A binder for this site on the heme oxygenase (staphylobilin-producing) from Scopulibacillus has to deal with several kinds of chemistry at once. Aromatic and aliphatic side chains lie among charged ones, and helices and loops adjoin strands whose backbone can form hydrogen bonds. The problem is to cover the nonpolar surface without leaving buried polar groups short of partners.

Target sequence: MYVVVNTITTEDPEKIAERFRMSAPQLKECNGFVNMELWKADNKIEAISRWETKEDFEAYVNSDMFHQHHSHSRKAEKQTSQTQNSQASYYEGEVIA

Starting design, a helical minibinder of 88 residues: QTLLETIREIGREFPAEPAQRLAARALEAEEDELGELLREIERAVEENRARLSPRVRRLLERLIARARRERDPFQVGMIFLEIAAYAQ

All structures and binding outcomes here are computed, not measured. Every edit is made in the binder, and each variant is compared with the working design, meaning the best one so far.

The first variant changes I to F at position 79, where the isoleucine in helix 5 packs against target F66. Predicted affinity falls. The new ring still meets F66 but finds no additional partner, so its bulk may simply fit less well than the branched chain.

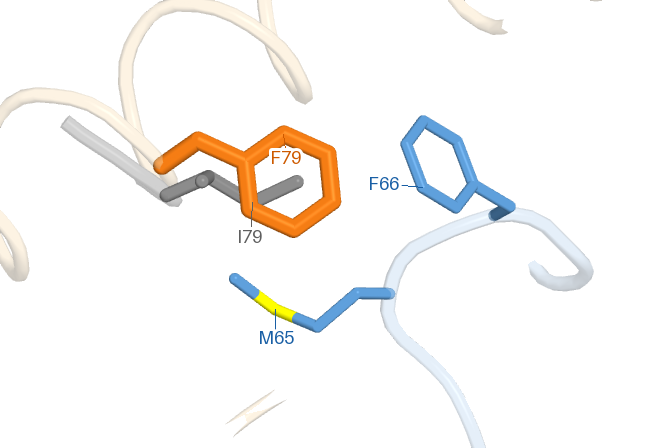
I to F at position 79 near target M65 and F66, with the old side chain gray, the new one orange and the target blue. Throughout, dashed lines are the polar contacts of just the one model drawn; some don't hold up in repeat predictions, and the text doesn't count them.

The next variant combines E to T at position 28, D to Y at 32, R to A at 66 and D to L at 72. Binder E28 hydrogen-bonds to target T10, S81 and K15, and binder R66 to target H67. D72 grazes the target's Q68 to H70 stretch, while D32 has no steady partner. These edits are predicted to weaken binding greatly, and no reliable complex emerges. Lost polar contacts may contribute, but no single edit can be blamed.

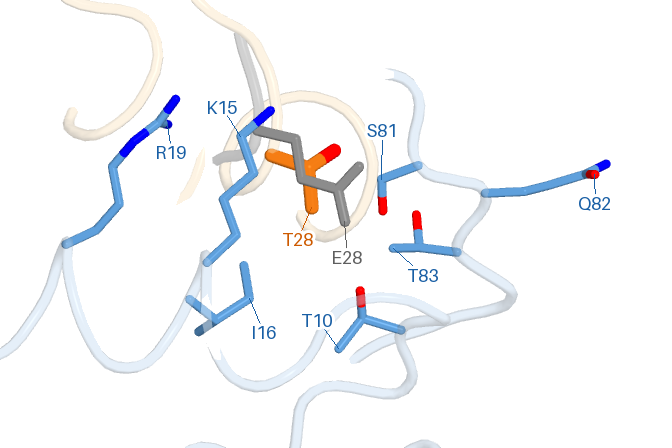
E to T at position 28, with target T10, K15, R19 and S81.

Now take L to S at position 3, D to Q at 72, F to Y at 74 and Q to L at 75. Apart from the peripheral D72, these residues rest on target aromatics: L3 and Q75 on F66, and F74 on F20 and neighboring R19. Predicted affinity drops sharply, leaving the binder's placement uncertain. Adding hydroxyls beside this nonpolar patch could be costly, as could losing the hydrogen bond from Q75 to the F66 backbone.

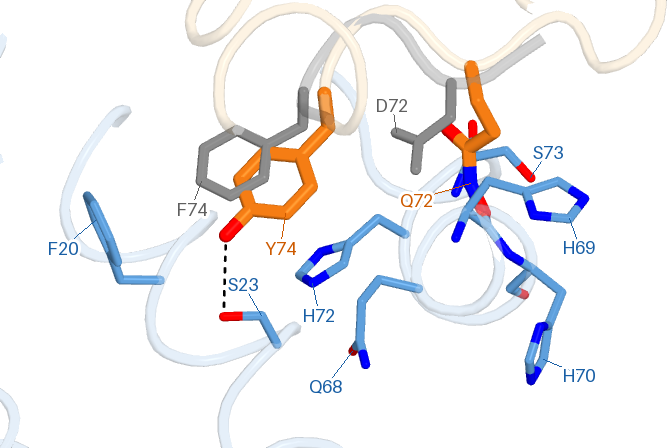
D to Q at position 72 and F to Y at 74, with target F20, Q68, H69 and H70.

Around the loop after helix 2, a variant changes A to L at position 29, E to K at 30, E to K at 31 and D to E at 32. A29 makes a backbone hydrogen bond with target R19, and E30 forms salt bridges with target K15 and R19. The other two lack steady contacts. The result is a large predicted weakening, with no dependable binding mode. A lysine facing positive target residues is a plausible cause.

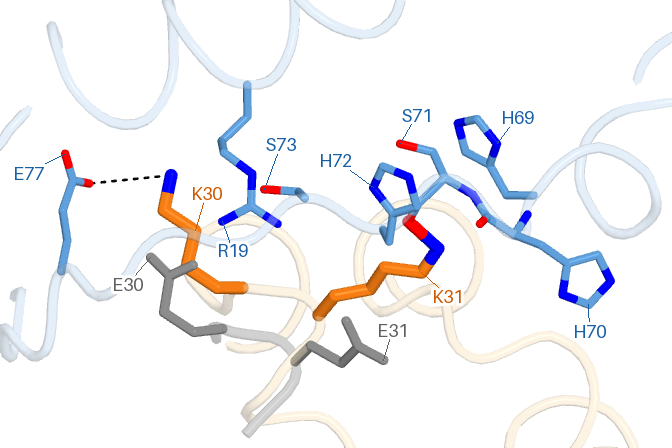
E to K at positions 30 and 31, with target R19, H72, S73 and E77.

Another set is A to Q at position 24, L to M at 27, A to V at 29 and A to D at 85. A24 has no steady contact, L27 lies against target I8, A29 bonds to target R19, and A85 sits on target A88 and Y90. Predicted affinity falls steeply and the geometry is unresolved. One possible penalty is pressing a carboxylate against the strand surface that alanine covered.

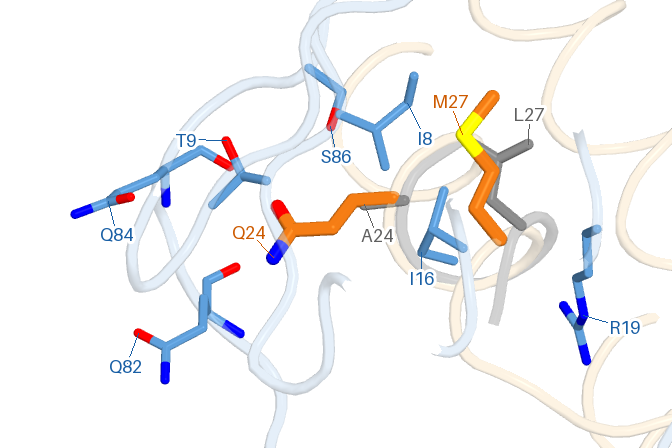
A to Q at position 24 and L to M at 27, with target I8, R19, Q84 and S86.

Consider E to D at position 30, E to A at 42, F to A at 74 and L to Q at 81. E42 is off the interface, but E30 pairs with target K15 and R19, F74 covers R19 and F20, and L81 touches target N6, I8, S86 and Q87. Binding is predicted to weaken severely, with no convincing arrangement of the chains. A shorter acid and the loss of nonpolar surface could both matter.

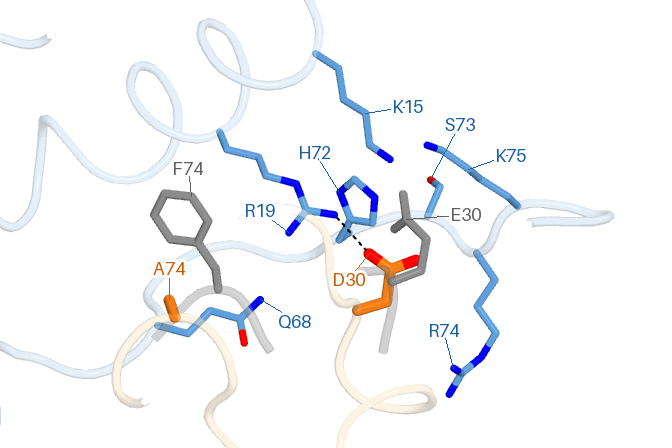
E to D at position 30 and F to A at 74, with target K15, R19 and H72.

The following variant carries L to M at position 27, E to I at 30, R to Y at 66 and Q to M at 75. The original residues engage target I8, the K15 and R19 pair, H67 and F66, respectively. Predicted affinity declines, and the complex cannot be modelled with confidence. Isoleucine cannot make the salt bridges, although the other edits cloud the explanation.

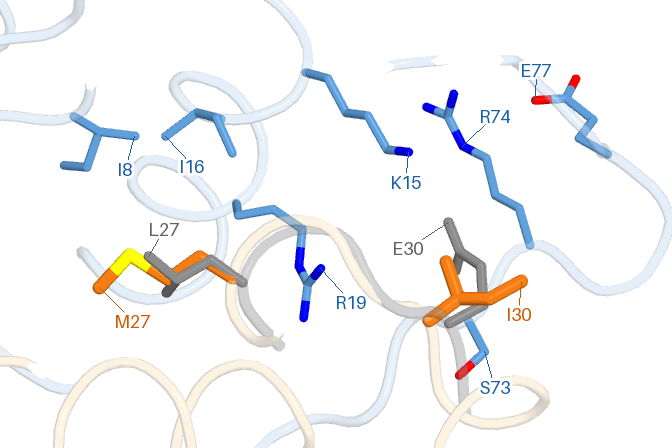
L to M at position 27 and E to I at 30, with target I8, K15 and R19.

A single edit, E to I at position 28, replaces the helix 2 glutamate that hydrogen-bonds to target T10 and S81 and has a backbone bond with K15. It is predicted to strengthen binding greatly, and this variant becomes the working design. I28 packs against target K15, I16 and T83, keeps the bond with K15 and adds a backbone bond with R19. Binder Q20 and A24 also gain backbone bonds with target S86. Isoleucine probably suits a spot lined by I16 and the hydrocarbon stem of K15, letting the helix settle against the target.

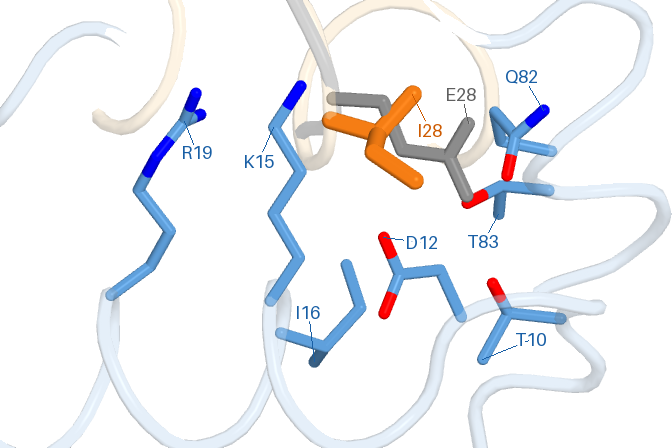
E to I at position 28, with target T10, K15, I16, R19 and T83.

On that background come R to H at position 8, A to V at 26, E to K at 70 and I to Q at 79. R8 forms a salt bridge with target E58 and I79 packs on target F66, while A26 and E70 only brush target R19 and H67. Predicted affinity plunges, and no trustworthy pose remains. Histidine is a shorter, mostly neutral substitute for arginine, and glutamine a polar neighbor for F66, so either may contribute.

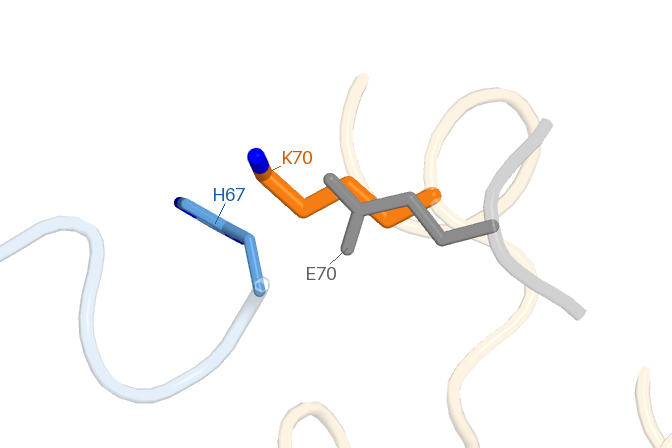
E to K at position 70, beside target H67.

Next are Q to R at position 20, A to E at 23, E to K at 31 and L to K at 81. Q20 and L81 both rest on target S86, with L81 also reaching N6 and Q87. A23 and E31 lightly touch target S86 and S73. This combination is predicted to weaken binding heavily, and its placement is unclear. Crowding new charges against the uncharged strand residues may carry a high cost in lost hydration.

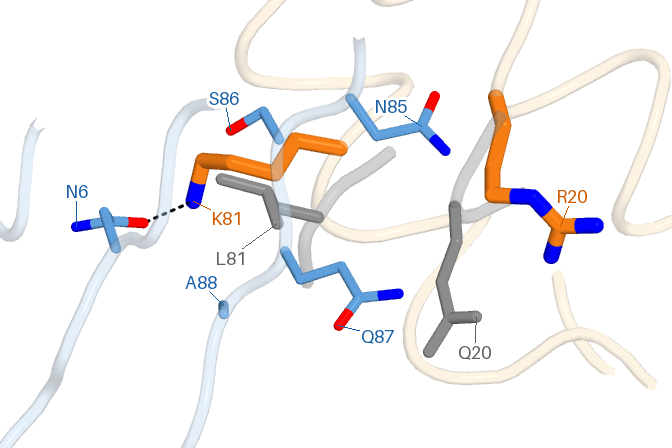
L to K at position 81 and Q to R at 20, with target N6, S86 and Q87.

E to H at position 30 alters only the loop residue that bridges target K15 and R19. Predicted affinity falls a long way. H30 loses the salt bridges and lies against target A76 instead. Because the edit stands alone, it is good evidence that the glutamate matters, most likely through its charge.

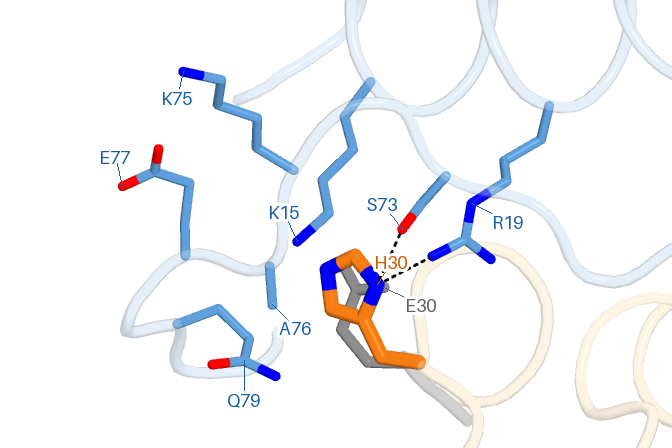
E to H at position 30, with target K15, R19 and A76.

A further variant has E to K at position 30, F to V at 74, L to M at 81 and A to S at 85. E30 and F74 share target R19, while L81 and A85 lie along the target's strands, near S86 and Y90 respectively. A large fall in predicted affinity follows, without a settled pose. The charge reversal at 30 could account for it, though valine also offers target F20 less surface.

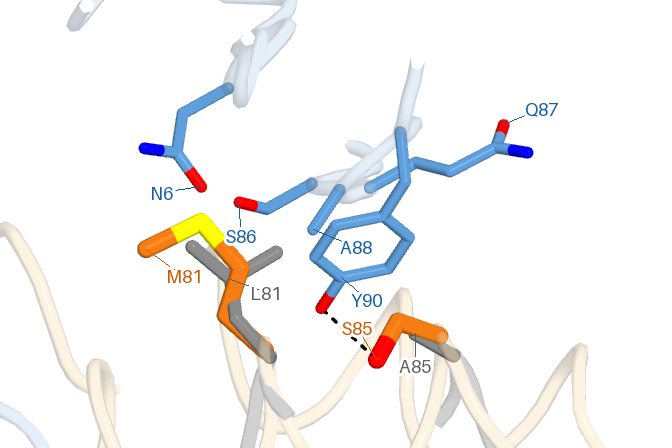
L to M at position 81 and A to S at 85, with target N6, S86, A88 and Y90.

Now combine L to M at position 4, A to G at 24, L to A at 81 and Y to R at 86. L4 contacts target E58, V61 and N62. A24 touches target T83, N85 and S86, L81 rests on N6, S86 and Q87, and Y86 has no steady partner. Predicted affinity rises, and all four edits are carried forward. M4 adds packing against target N62, and R86 hydrogen-bonds to target Y90. G24 and A81 make only light contact, yet binder Q20 now pairs backbone to backbone with target S86. Smaller side chains may allow a closer approach, but the credit cannot be divided.

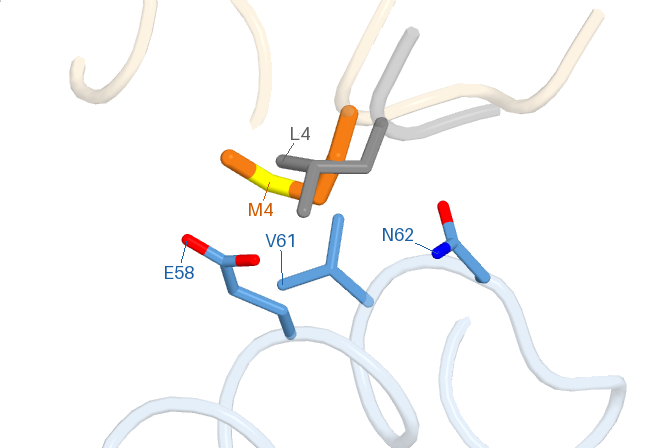
L to M at position 4, with target E58, V61 and N62.

The next edits are T to R at position 2, E to D at 31, A to V at 44 and M to L at 78. T2 touches target N62, E31 skims target S71, A44 is away from the interface, and M78 packs between target F20 and F66. Together they are predicted to strengthen binding, giving a new working design. R2 and L78 keep the same partners, D31 remains peripheral, and V44 stays clear of the target. Binder A81, however, gains packing on target Q87 and a bond between its backbone and that of A88. Perhaps leucine seats helix 5 more snugly, though no variant tests it alone.

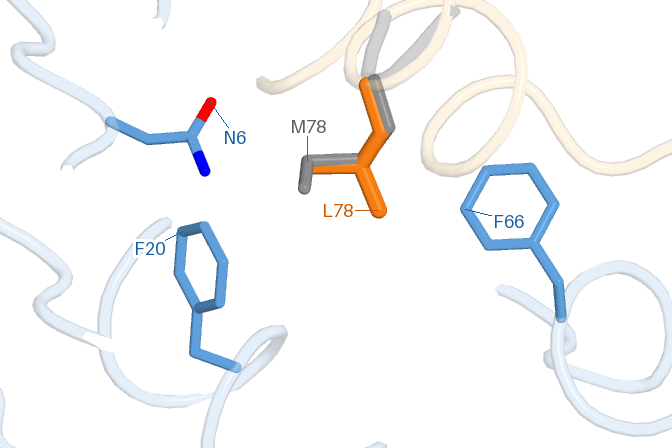
M to L at position 78, with target N6, F20 and F66.

Starting residues return with R to T at position 2, M to L at 4, I to E at 28 and A to L at 81. R2 and M4 contact target N62, I28 packs on target K15, I16 and Q84, and A81 bonds to target A88. Predicted affinity falls. E28 hydrogen-bonds to target T10 again but gives up the nonpolar contact with I16 and the bond with R19. L81 touches target N6, S86 and Q87 but lacks the backbone bond with A88. This agrees with the earlier isolated edit at 28 and hints that bulk at 81 obstructs the strand.

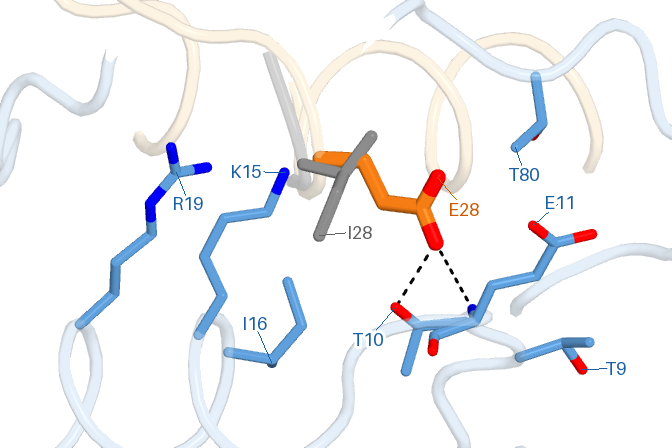
I to E at position 28, with target T10, K15, I16 and R19.

Another variant brings I to F at position 7, G to N at 24, E to L at 30 and F to L at 74. I7 grazes target V61, G24 lies near target Q84 to S86, and E30 and F74 flank target R19. Binding is predicted to weaken markedly, and the modelled placement is unreliable. Removing the charge at 30 is again a suspect, alongside possible crowding at 7 and 24.

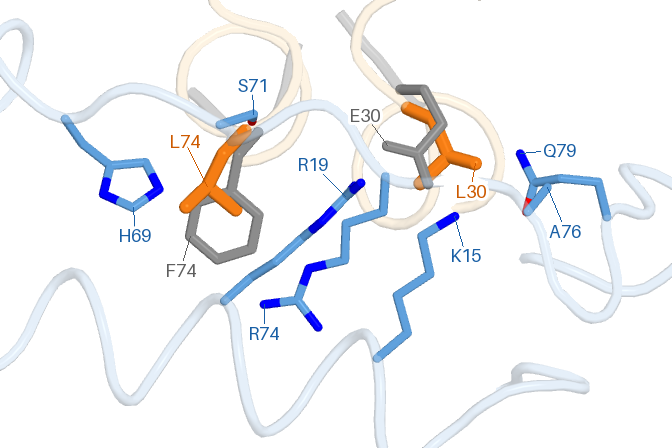
E to L at position 30 and F to L at 74, overlaid on the earlier design's pose, with target K15, R19 and H69.

Take L to Y at position 27, E to Y at 33, E to D at 70 and Q to N at 75. L27 packs against target I8 and E70 against target H67, while E33 has no steady contact. Q75 touches target F66 and H67 and bonds to the F66 backbone. Predicted affinity drops substantially. Y27 additionally reaches target F20 and S86, but binder I28 loses its bond with R19. N75 loses the hydrogen bond, and both N75 and D70 withdraw from H67. The ring may displace helix 2, while the shortened polar chains seem to fall short.

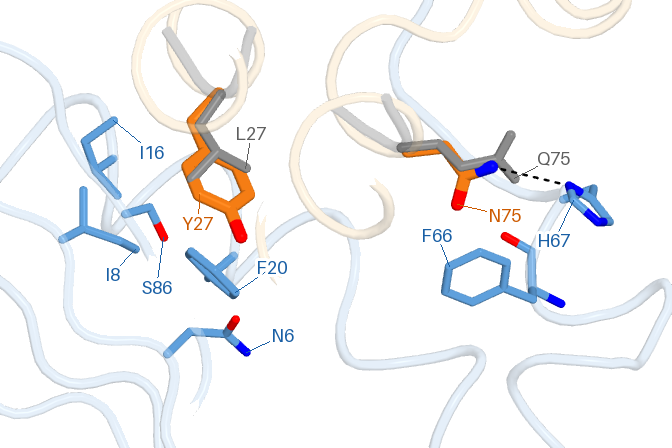
L to Y at position 27 and Q to N at 75, with target I8, F20, F66 and H67.

Then come R to V at position 2, R to Y at 25, E to D at 70 and E to Q at 82. R2 touches target N62, R25 skims Q84, and E70 rests on H67. Binder E82 packs against target F57 and Y90 and hydrogen-bonds to the latter. The variant is predicted to weaken binding greatly and yields no credible pose. Glutamine may be a poorer acceptor for the tyrosine hydroxyl, but the contacts do not settle the cause.

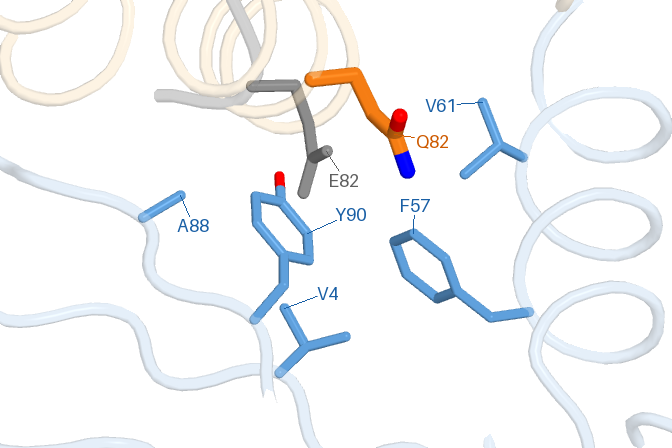
E to Q at position 82, with target V4, F57, A88 and Y90.

The best design overall carries binder R2, M4, G24, I28, D31, V44, L78, A81 and R86. Its interface is modelled with confidence, and its predicted affinity is far above that of the start.

Final sequence: QRLMETIREIGREFPAEPAQRLAGRALIAEDDELGELLREIERVVEENRARLSPRVRRLLERLIARARRERDPFQVGLIFAEIAARAQ

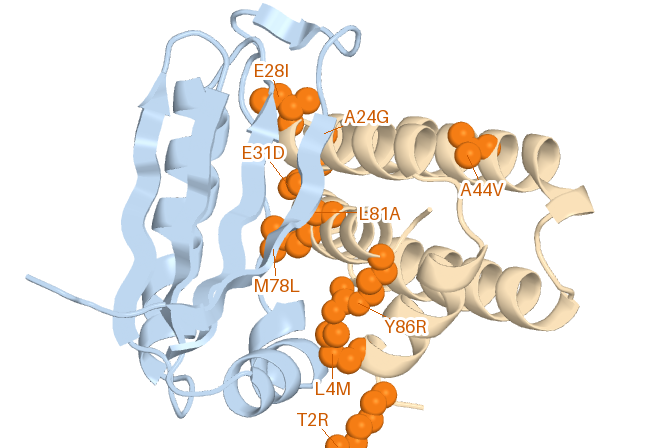
The whole final complex, with the target pale blue, the binder pale orange and side chains that differ from the start as orange spheres.

The predictions favor a binder that treats the target's K15 and R19 region in two ways: isoleucine at 28 against I16 and the lysine stem, and glutamate at 30 facing the charges. Both preferences have support from single edits, as does isoleucine over phenylalanine at 79. Binder L3, F74, L78 and I79 supply nonpolar cover for target F20 and F66, while L27 covers I8.

The evidence elsewhere comes from grouped edits and is less certain. It favors small residues at binder positions 24, 81 and 85, along the target's Q84 to Y90 stretch, where binder Q20 and A81 make backbone hydrogen bonds. Longer side chains serve the edges: binder M4 on target V61 and N62, R8 with E58, Q75 with the F66 backbone, and E82 and R86 with Y90. The predictions argue against removing the charge at 30, placing rings at 27 or 79, shortening the polar contacts and pushing new charges against the strands.